Scientist: The target is a CYTH domain-containing protein: MKQEIEIEFKNIVTKEEFDRLRSHFQLTEDQFISQENHYFDTPAFSLKDCGAALRIRSKKDKSVLTLKQPHQEGLLETHEALTNEQAKELRDGSAKIPSTIQQLITDLQVDSHALTYFGTLRTSRAEIPYKNGLLVLDHSFYLGAEDYELEYEVTDANEGAKYFEQLLTELDIKKKPTENKIRRFYKRKYTLMDGE

The starting design is an 83-residue minibinder: NLEFEVTDENLGRIQERVREVFQEPASLPEGSGTVIRIHFDPDNASINLEMEFPGDVSLEERQRQLDEAMARLREAVAEVAAQ

Co-folded model of the target and the binder:
């Protein structure tokens, strides 16, 4: 059994702040790797409502169907490797969800036959070693919106908090409460459905 | 999510205790393919526990192992809070 214990600090940033980060770390365009997460739910958002999520993650030539589902206060992940053709057929609705995943969704009391692709969260990500941690610069696009985010993944909480605050201060970046990407994605979807 | 009050004082102690509790490998051999991820989110005063299993592990066994991991996490957090 492998154990991964991490602490993450994160901050939504402006385009100008993101550009200062790129310049400070001398990042080039080829250091940013694109990945896409194609999300599925029912029209009533039944998976979201029970704390689950279904997505196809596509990166380079690989596609993986992932179900995240709650169990008590924890999360279980189930992965199914897909061919590019299978991923495309799932997105356009011409193929059924694999039976293993379909059964898990049915066990959540969600109608697996009502699941449809509803949007793509695309992220262009650069990762930089920084003071015994990993800085992550994300430029994300979803449902006609875009945002920029700085993350700092560390193994020591006190050291990480110190270095993260030092970096924000050095680059004149405003500290802001930051929701995770999937929550921002769903909020955008809700806004579009309400005509806002 | 296991929610708790996060401060600079208790976050480091919680992290240290959680690392100690989870440092002992389960009875599973190396390379079993099971992954435990414990993610501390100080901004939301929460700890997220997530498990990923190889495809040949039954749902019942996945749930049992997650229940065990959650119980260990709760115990570790409670020990720090009692200090």
């Amino acid at each position: 059994m492998k154990q991964e214990i991490e602490i993450e600090f994160k901050n939504i940033v402006t385009k100008e702040e993101f550009d200062r980060l790129r310049s400070h770390f001398q990042l080039t365009e080829d250091q940013f790797i694109s990945q896409e997460n194609h999300y599925f739910d029912t029209p009533a958002f039944s998976l979201k409502d029970c704390g689950a999520a279904l997505r196809i993650r596509s990166k380079k030539d690989k596609s993986v169907l992932t179900l995240k589902q709650p169990h008590q206060e924890g999360l279980l992940e189930t992965h199914e490797a897909l061919t590019n053709e299978q991923a495309k057929e799932l997105r356009d609705g011409s193929a059924k969800i694999p039976s293993t995943i379909q059964q898990l969704i049915t066990d959540l009391q969600v109608d697996s036959h009502a699941l449809t692709y509803f949007g793509t969260l695309r992220t262009s990500r650069a990762e930089i070693p920084y003071k015994n941690g990993l800085l992550v610069l994300d430029h994300s696009f979803y449902l006609g919106a875009e945002d920029y985010e700085l993350e700092y993944e560390v193994t020591d909480a006190n050291e990480g908090a110190k270095y993260f605050e030092q970096l924000l201060t050095e680059l004149d970046i405003k500290k802001k409460p930051t929701e995770n990407k999937i929550r921002r994605f769903y909020k955008r979807k809700y806004t579009l459905m309400d005509g806002e | 999510n296991l929610e708790f009050e996060v401060t600079d004082e208790n976050l480091g102690r919680i992290q240290e205790r959680v690392r100690e509790v989870f440092q002992e490998p389960a009875s599973l051999p190396e390379g079993s393919g099971t992954v435990i991820r414990i993610h501390f989110d100080p901004d939301n005063a929460s700890i997220n526990l997530e498990m990923e299993f190889p495809g040949d592990v039954s749902l019942e066994e996945r749930q049992r192992q997650l229940d065990e991991a959650m119980a260990r996490l709760r115990e570790a957090v409670a020990e720090v809070a009692a200090q």

How does it sit?

Colleague: The structures and binding effects here are a model's predictions, presumably sensible guesses, and none is measured. Binder strand 2 pairs backbone to backbone with target K2, E4, E6 and E8, and strand 3 with target L75 and E77. Helix 1 touches target I7 and T155 to A157, while helix 2 covers target H71, E73 and L76. Each round is compared with the parent, the best design so far.

Scientist: Characterise the binding outcome of I36->R.

Colleague: Greatly impaired binding is predicted. Binder I36, on strand 2, rests against target M1 and hydrogen-bonds to the backbone of target K2 and E4. With arginine, no reliable complex emerges. A long, charged side chain may disturb this strand pairing.

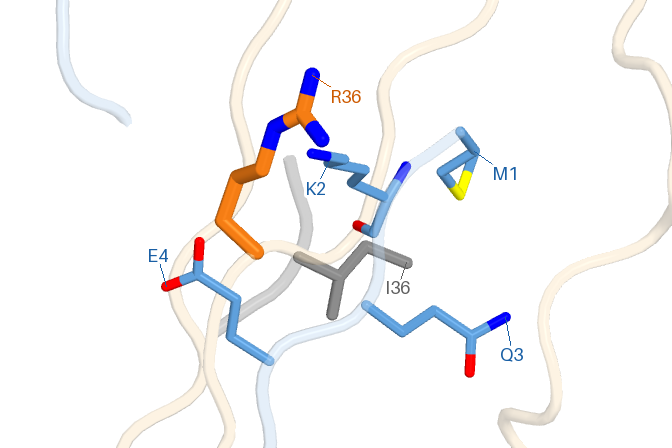
I36->R laid onto the parent's pose near target M1, K2, Q3 and E4, with the old side chain gray, the new orange and target residues blue. Each close-up shows one of several predicted models, with close polar atoms joined by dashes; some don't hold up in repeat predictions, and the text doesn't count them.

Scientist: What would you expect from A26->Q?

Colleague: Expect roughly unchanged binding. Neither residue keeps a contact with the target from this binder loop, so the parent stays.

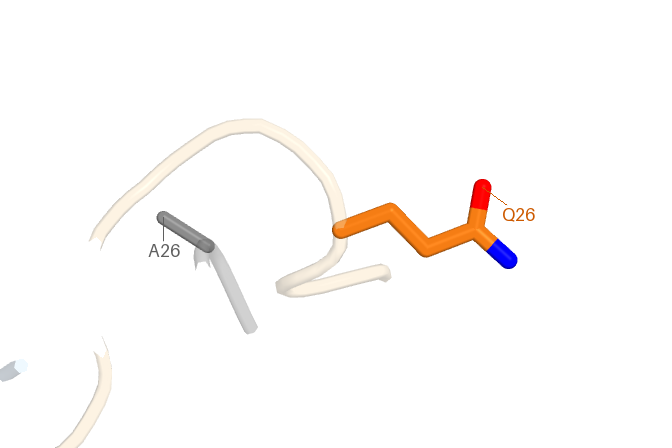
A26->Q, with the old binder laid onto the new pose and no target residue close enough to draw.

Scientist: Briefly: I36->Y and binding?

Colleague: Impairs it, by prediction. Isoleucine sat beside target M1, whereas the tyrosine variant cannot be placed with confidence. Its ring may be too bulky here.

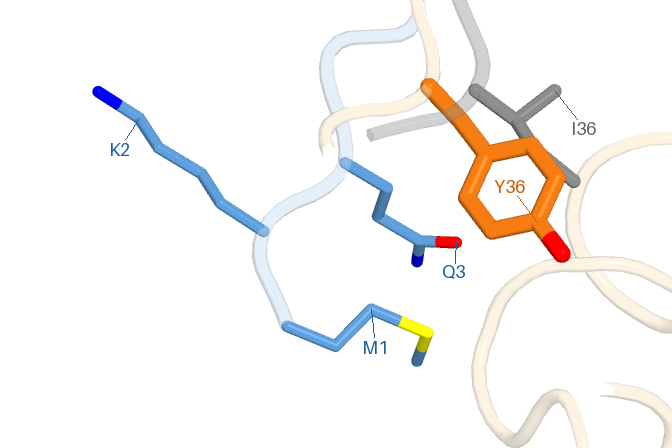
I36->Y near target M1, K2 and Q3.

Scientist: Characterise the outcome of I36->L.

Colleague: Improved predicted binding, making this the parent. Leucine keeps the backbone bonds to target K2 and E4 and touches Q3 instead of M1. Binder D41 also gains a salt bridge to target K10. Position 36 seems to suit a medium-sized aliphatic side chain.

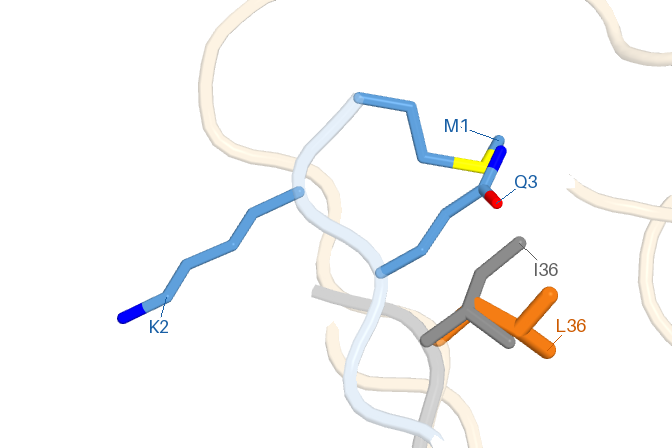
I36->L near target M1, K2 and Q3.

Scientist: What if L66->P were applied?

Colleague: Expect much weaker binding. Binder L66 lies against target H71, G74 and L76, and with proline there is no dependable arrangement. Proline lacks the amide hydrogen a helix needs, so it probably distorts helix 2 besides removing leucine's packing.

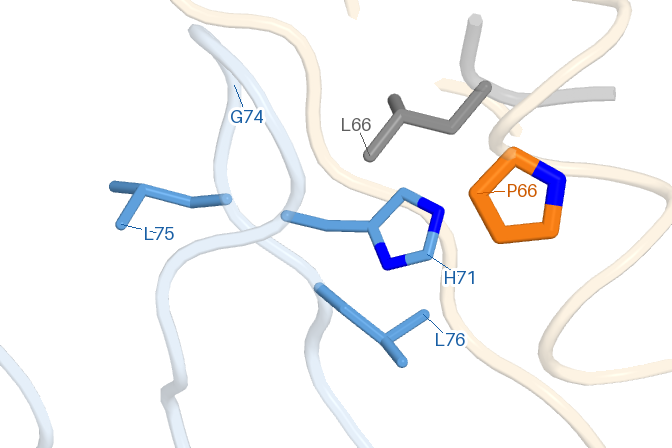
L66->P near target H71, G74, L75 and L76.

Scientist: Briefly: I38->L/A69->R?

Colleague: Improves modelled binding, and both swaps carry forward. On strand 2, L38 retains isoleucine's backbone bonds to target E4 and E6 and its contact with I5. Position 69, in helix 2, has no lasting target contact either way. Binder D43 gains a salt bridge to target K175 and binder V35 meets target K2, while binder D41 loses its bridge. Neither swap can be credited alone.

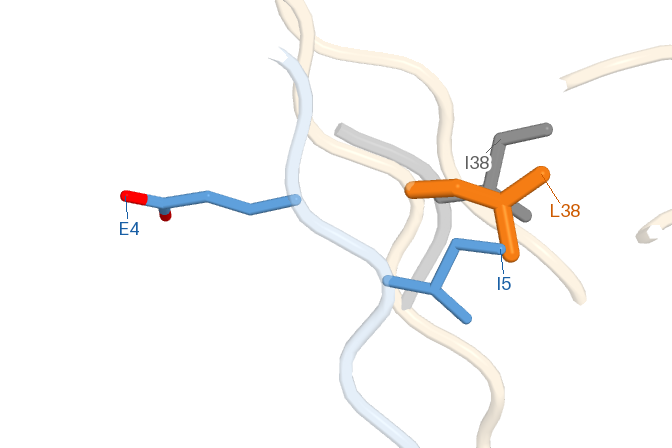
I38->L near target E4 and I5.

Scientist: Characterise the round with L49->V.

Colleague: Impaired binding is predicted. This strand 3 position keeps its backbone bond to target L75, but binder V35 and L36 lose their contacts with target K2, even as helix 1 gains some elsewhere. The cost may be indirect, since the local contacts don't explain it.

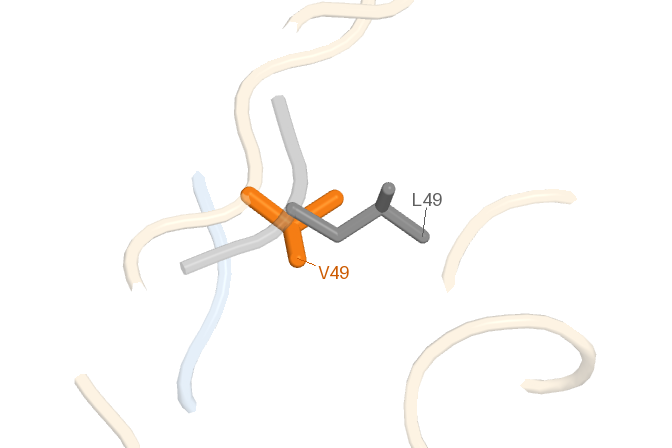
L49->V, with no target residue close enough to draw.

Scientist: What would you expect from F22->Q?

Colleague: Expect weaker binding, likely. In helix 1, F22 leans on target Q3 and makes a backbone hydrogen bond to it. Glutamine keeps that bond, adds another to Q3 and touches target I5, while binder L36 loses its packing against Q3. An added hydrogen bond need not help, perhaps because polar groups must shed water to form it.

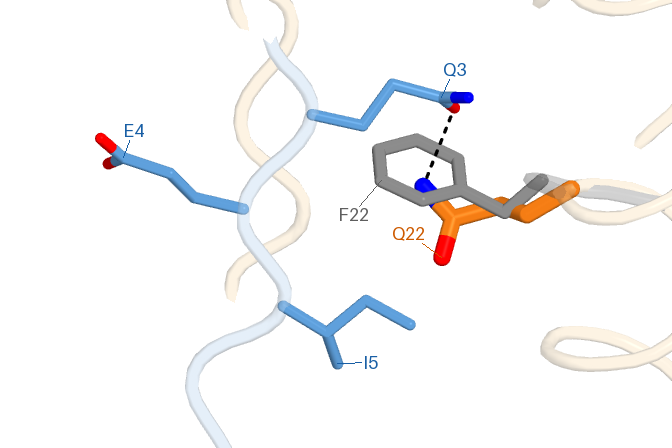
F22->Q near target Q3, E4 and I5.

Scientist: Briefly: D67->P and binding?

Colleague: Impairs it severely, in the prediction. Binder D67 hydrogen-bonds to target H71, while the proline variant finds no convincing fit. Proline cannot supply that bond and probably disrupts helix 2.

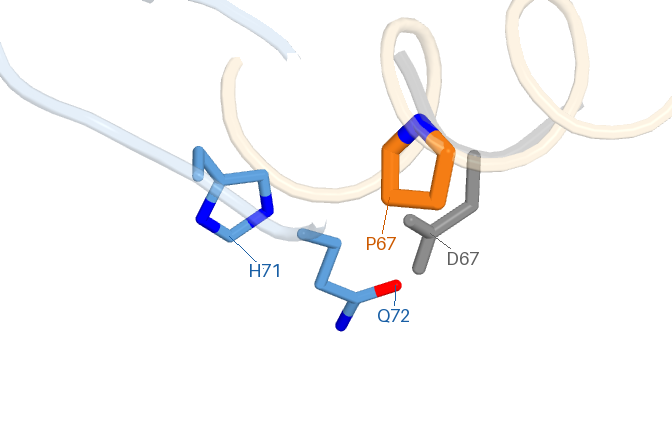
D67->P near target H71 and Q72.

Scientist: Characterise the outcome of G33->H.

Colleague: Improved computed binding, and a new parent. Glycine, at the start of strand 2, only grazes target M1, whereas histidine settles against target K2. Binder S32 now bonds to the backbone of K2 in place of binder L36. That suggests the strand has slid by two residues along its partner, perhaps steadied by the new side chain.

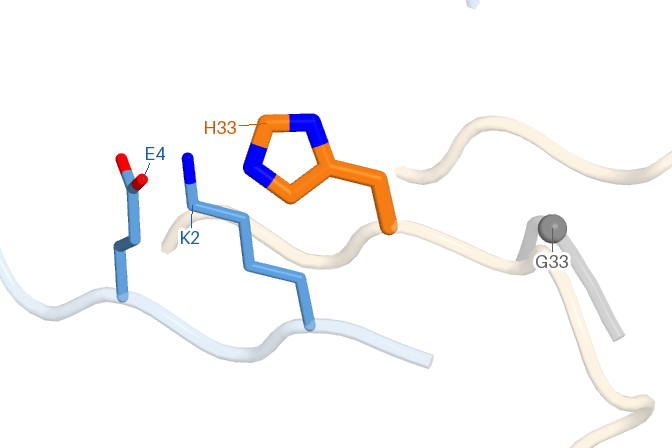
G33->H near target K2 and E4, with the old binder laid onto the new pose.

Scientist: What would you expect if L36->I were applied now?

Colleague: Expect stronger binding, probably, so this becomes the parent. Both residues bond to the backbone of target E4 and E6, and binder V18 gains contact with target I5. Leucine was preferred when this position paired with target K2 and E4. In the shifted pairing, isoleucine's branched, strand-favoring shape may matter more.

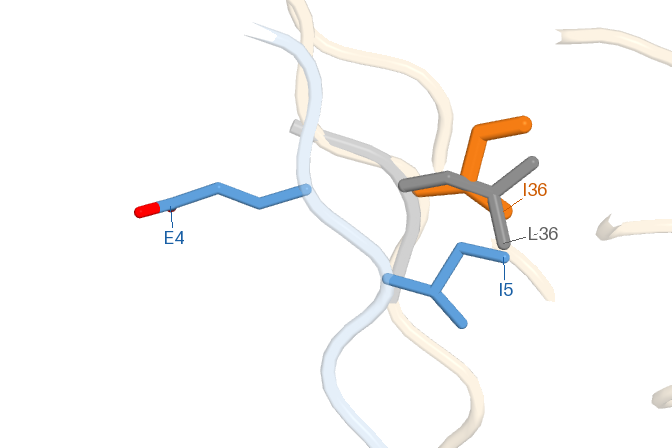
L36->I near target E4 and I5.

Scientist: Briefly: V18->T/L49->I?

Colleague: No clear predicted effect, and neither is kept. In helix 1, threonine touches target I5 as valine did. In strand 3, isoleucine preserves the backbone bond to target L75. Both swaps roughly conserve size, which may be why the pair is tolerated.

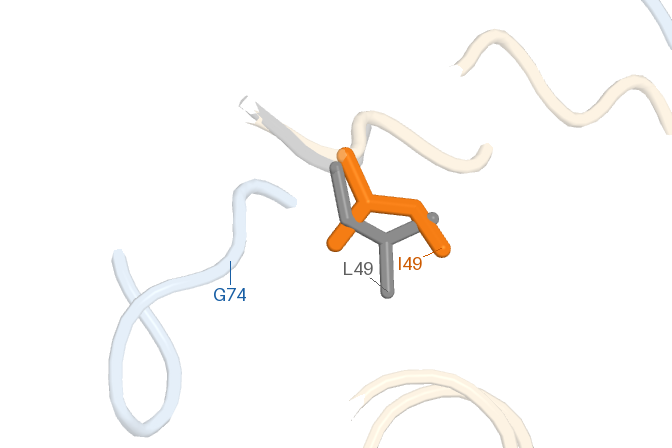
L49->I near target G74.

Scientist: Characterise the outcome of H33->F.

Colleague: Impaired binding, as modelled. Phenylalanine keeps the contact with target K2 and adds E4, but binder F22 loses its packing against target Q3 and E4. Histidine's polar ring may suit these charged neighbors better.

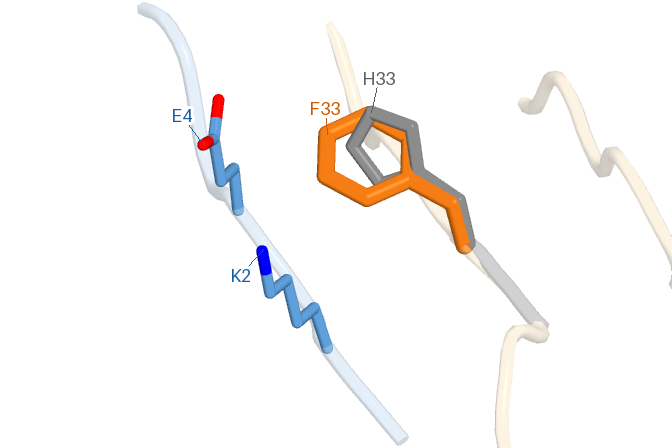
H33->F near target K2 and E4.

Scientist: What would you expect from F22->A?

Colleague: Expect about the same binding, so the parent stands. Binder F22 now covers target Q3, E4 and I5. Alanine still touches I5 and makes a backbone hydrogen bond to Q3. The ring appears dispensable here, so its loss alone may not explain glutamine's result, though that swap had a different parent.

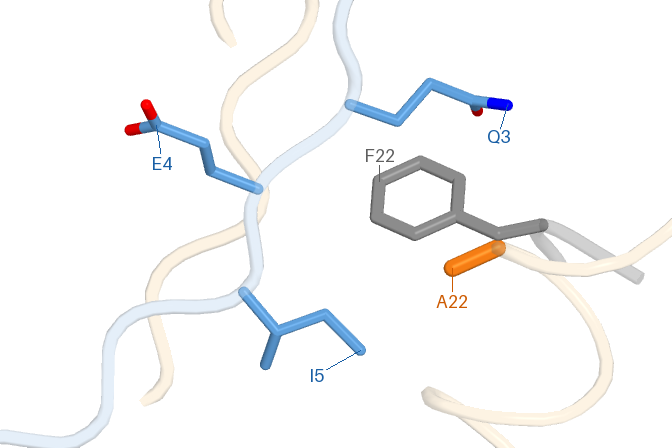
F22->A near target Q3, E4 and I5.

Scientist: Briefly: M70->S and binding?

Colleague: Essentially no effect is predicted, and methionine stays. From helix 2 it contacts target E73 and G74, while serine just brushes G74. Binder L66 gains contact with target L75, which may compensate.

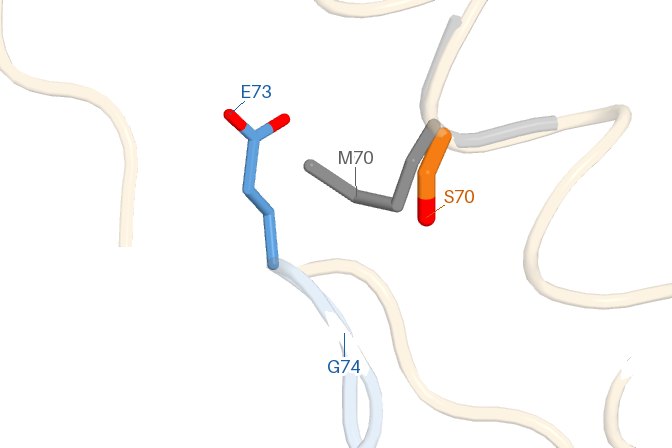
M70->S near target E73 and G74.

Scientist: Characterise the round with E50->R.

Colleague: Roughly unchanged predicted binding, so it isn't kept. On strand 3, E50 forms a salt bridge with target K68 but sits near the like charge of target E77. Arginine bridges to E77 instead, and both touch target L75. Trading one bridge for another plausibly evens out.

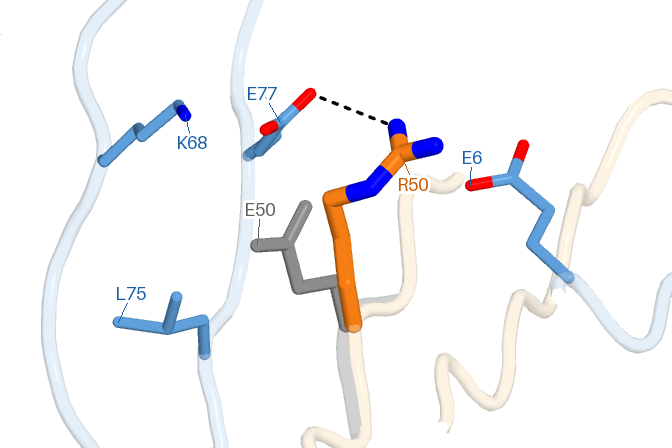
E50->R near target E6, K68, L75 and E77.

Scientist: What would you expect from V18->W?

Colleague: Expect far weaker binding. Binder V18 nestles against target I5, which tryptophan hardly contacts. Binder R19 also loses I5, and binder F40 loses its backbone bond to target K10. The large ring probably crowds helix 1 and loosens the strand pairing.

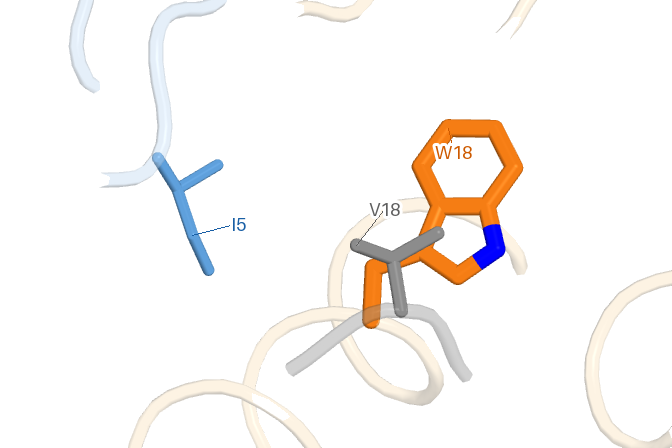
V18->W near target I5.

Scientist: Which design comes out best overall?

Colleague: The one carrying G33->H/I38->L/A69->R, with position 36 back at isoleucine. It is predicted to bind far better than the start, with a confidently modelled interface. Its sequence is: NLEFEVTDENLGRIQERVREVFQEPASLPEGSHTVIRLHFDPDNASINLEMEFPGDVSLEERQRQLDERMARLREAVAEVAAQ

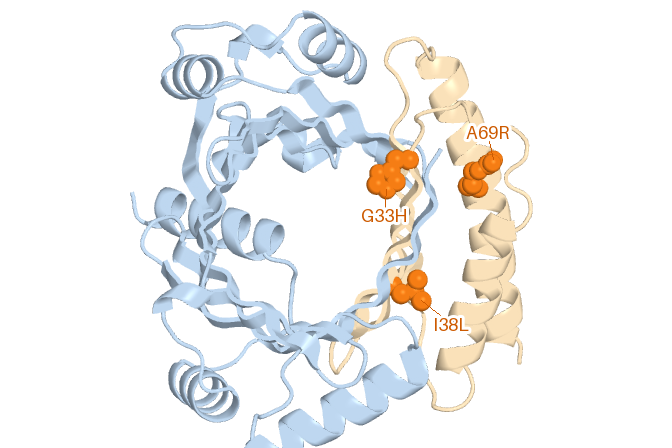
The whole final complex, with the target pale blue, the binder pale orange and side chains that differ from the start as orange spheres.

Scientist: What does this target want from a binder?

Colleague: The predictions favor backbone pairing along two target strands. Binder S32, T34, I36, L38 and F40 follow target K2 through K10, while binder L49 and M51 pair with target L75 and E77.

On the binder, they favor histidine at 33 over glycine or phenylalanine, and an aliphatic residue at 36, with isoleucine preferred in the final pairing. Position 18 appears to need a compact side chain against target I5, and 49 does better with leucine than valine. L38 and R69 are supported only as a pair. Helix 2 seems best left intact, with L66 and D67 against target H71.

Alanine at 22, arginine at 50 and serine at 70 each make little predicted difference. The swaps the predictions advise against most strongly are proline at 66 or 67, tryptophan at 18 and arginine at 36, with smaller penalties for tyrosine at 36 and glutamine at 22.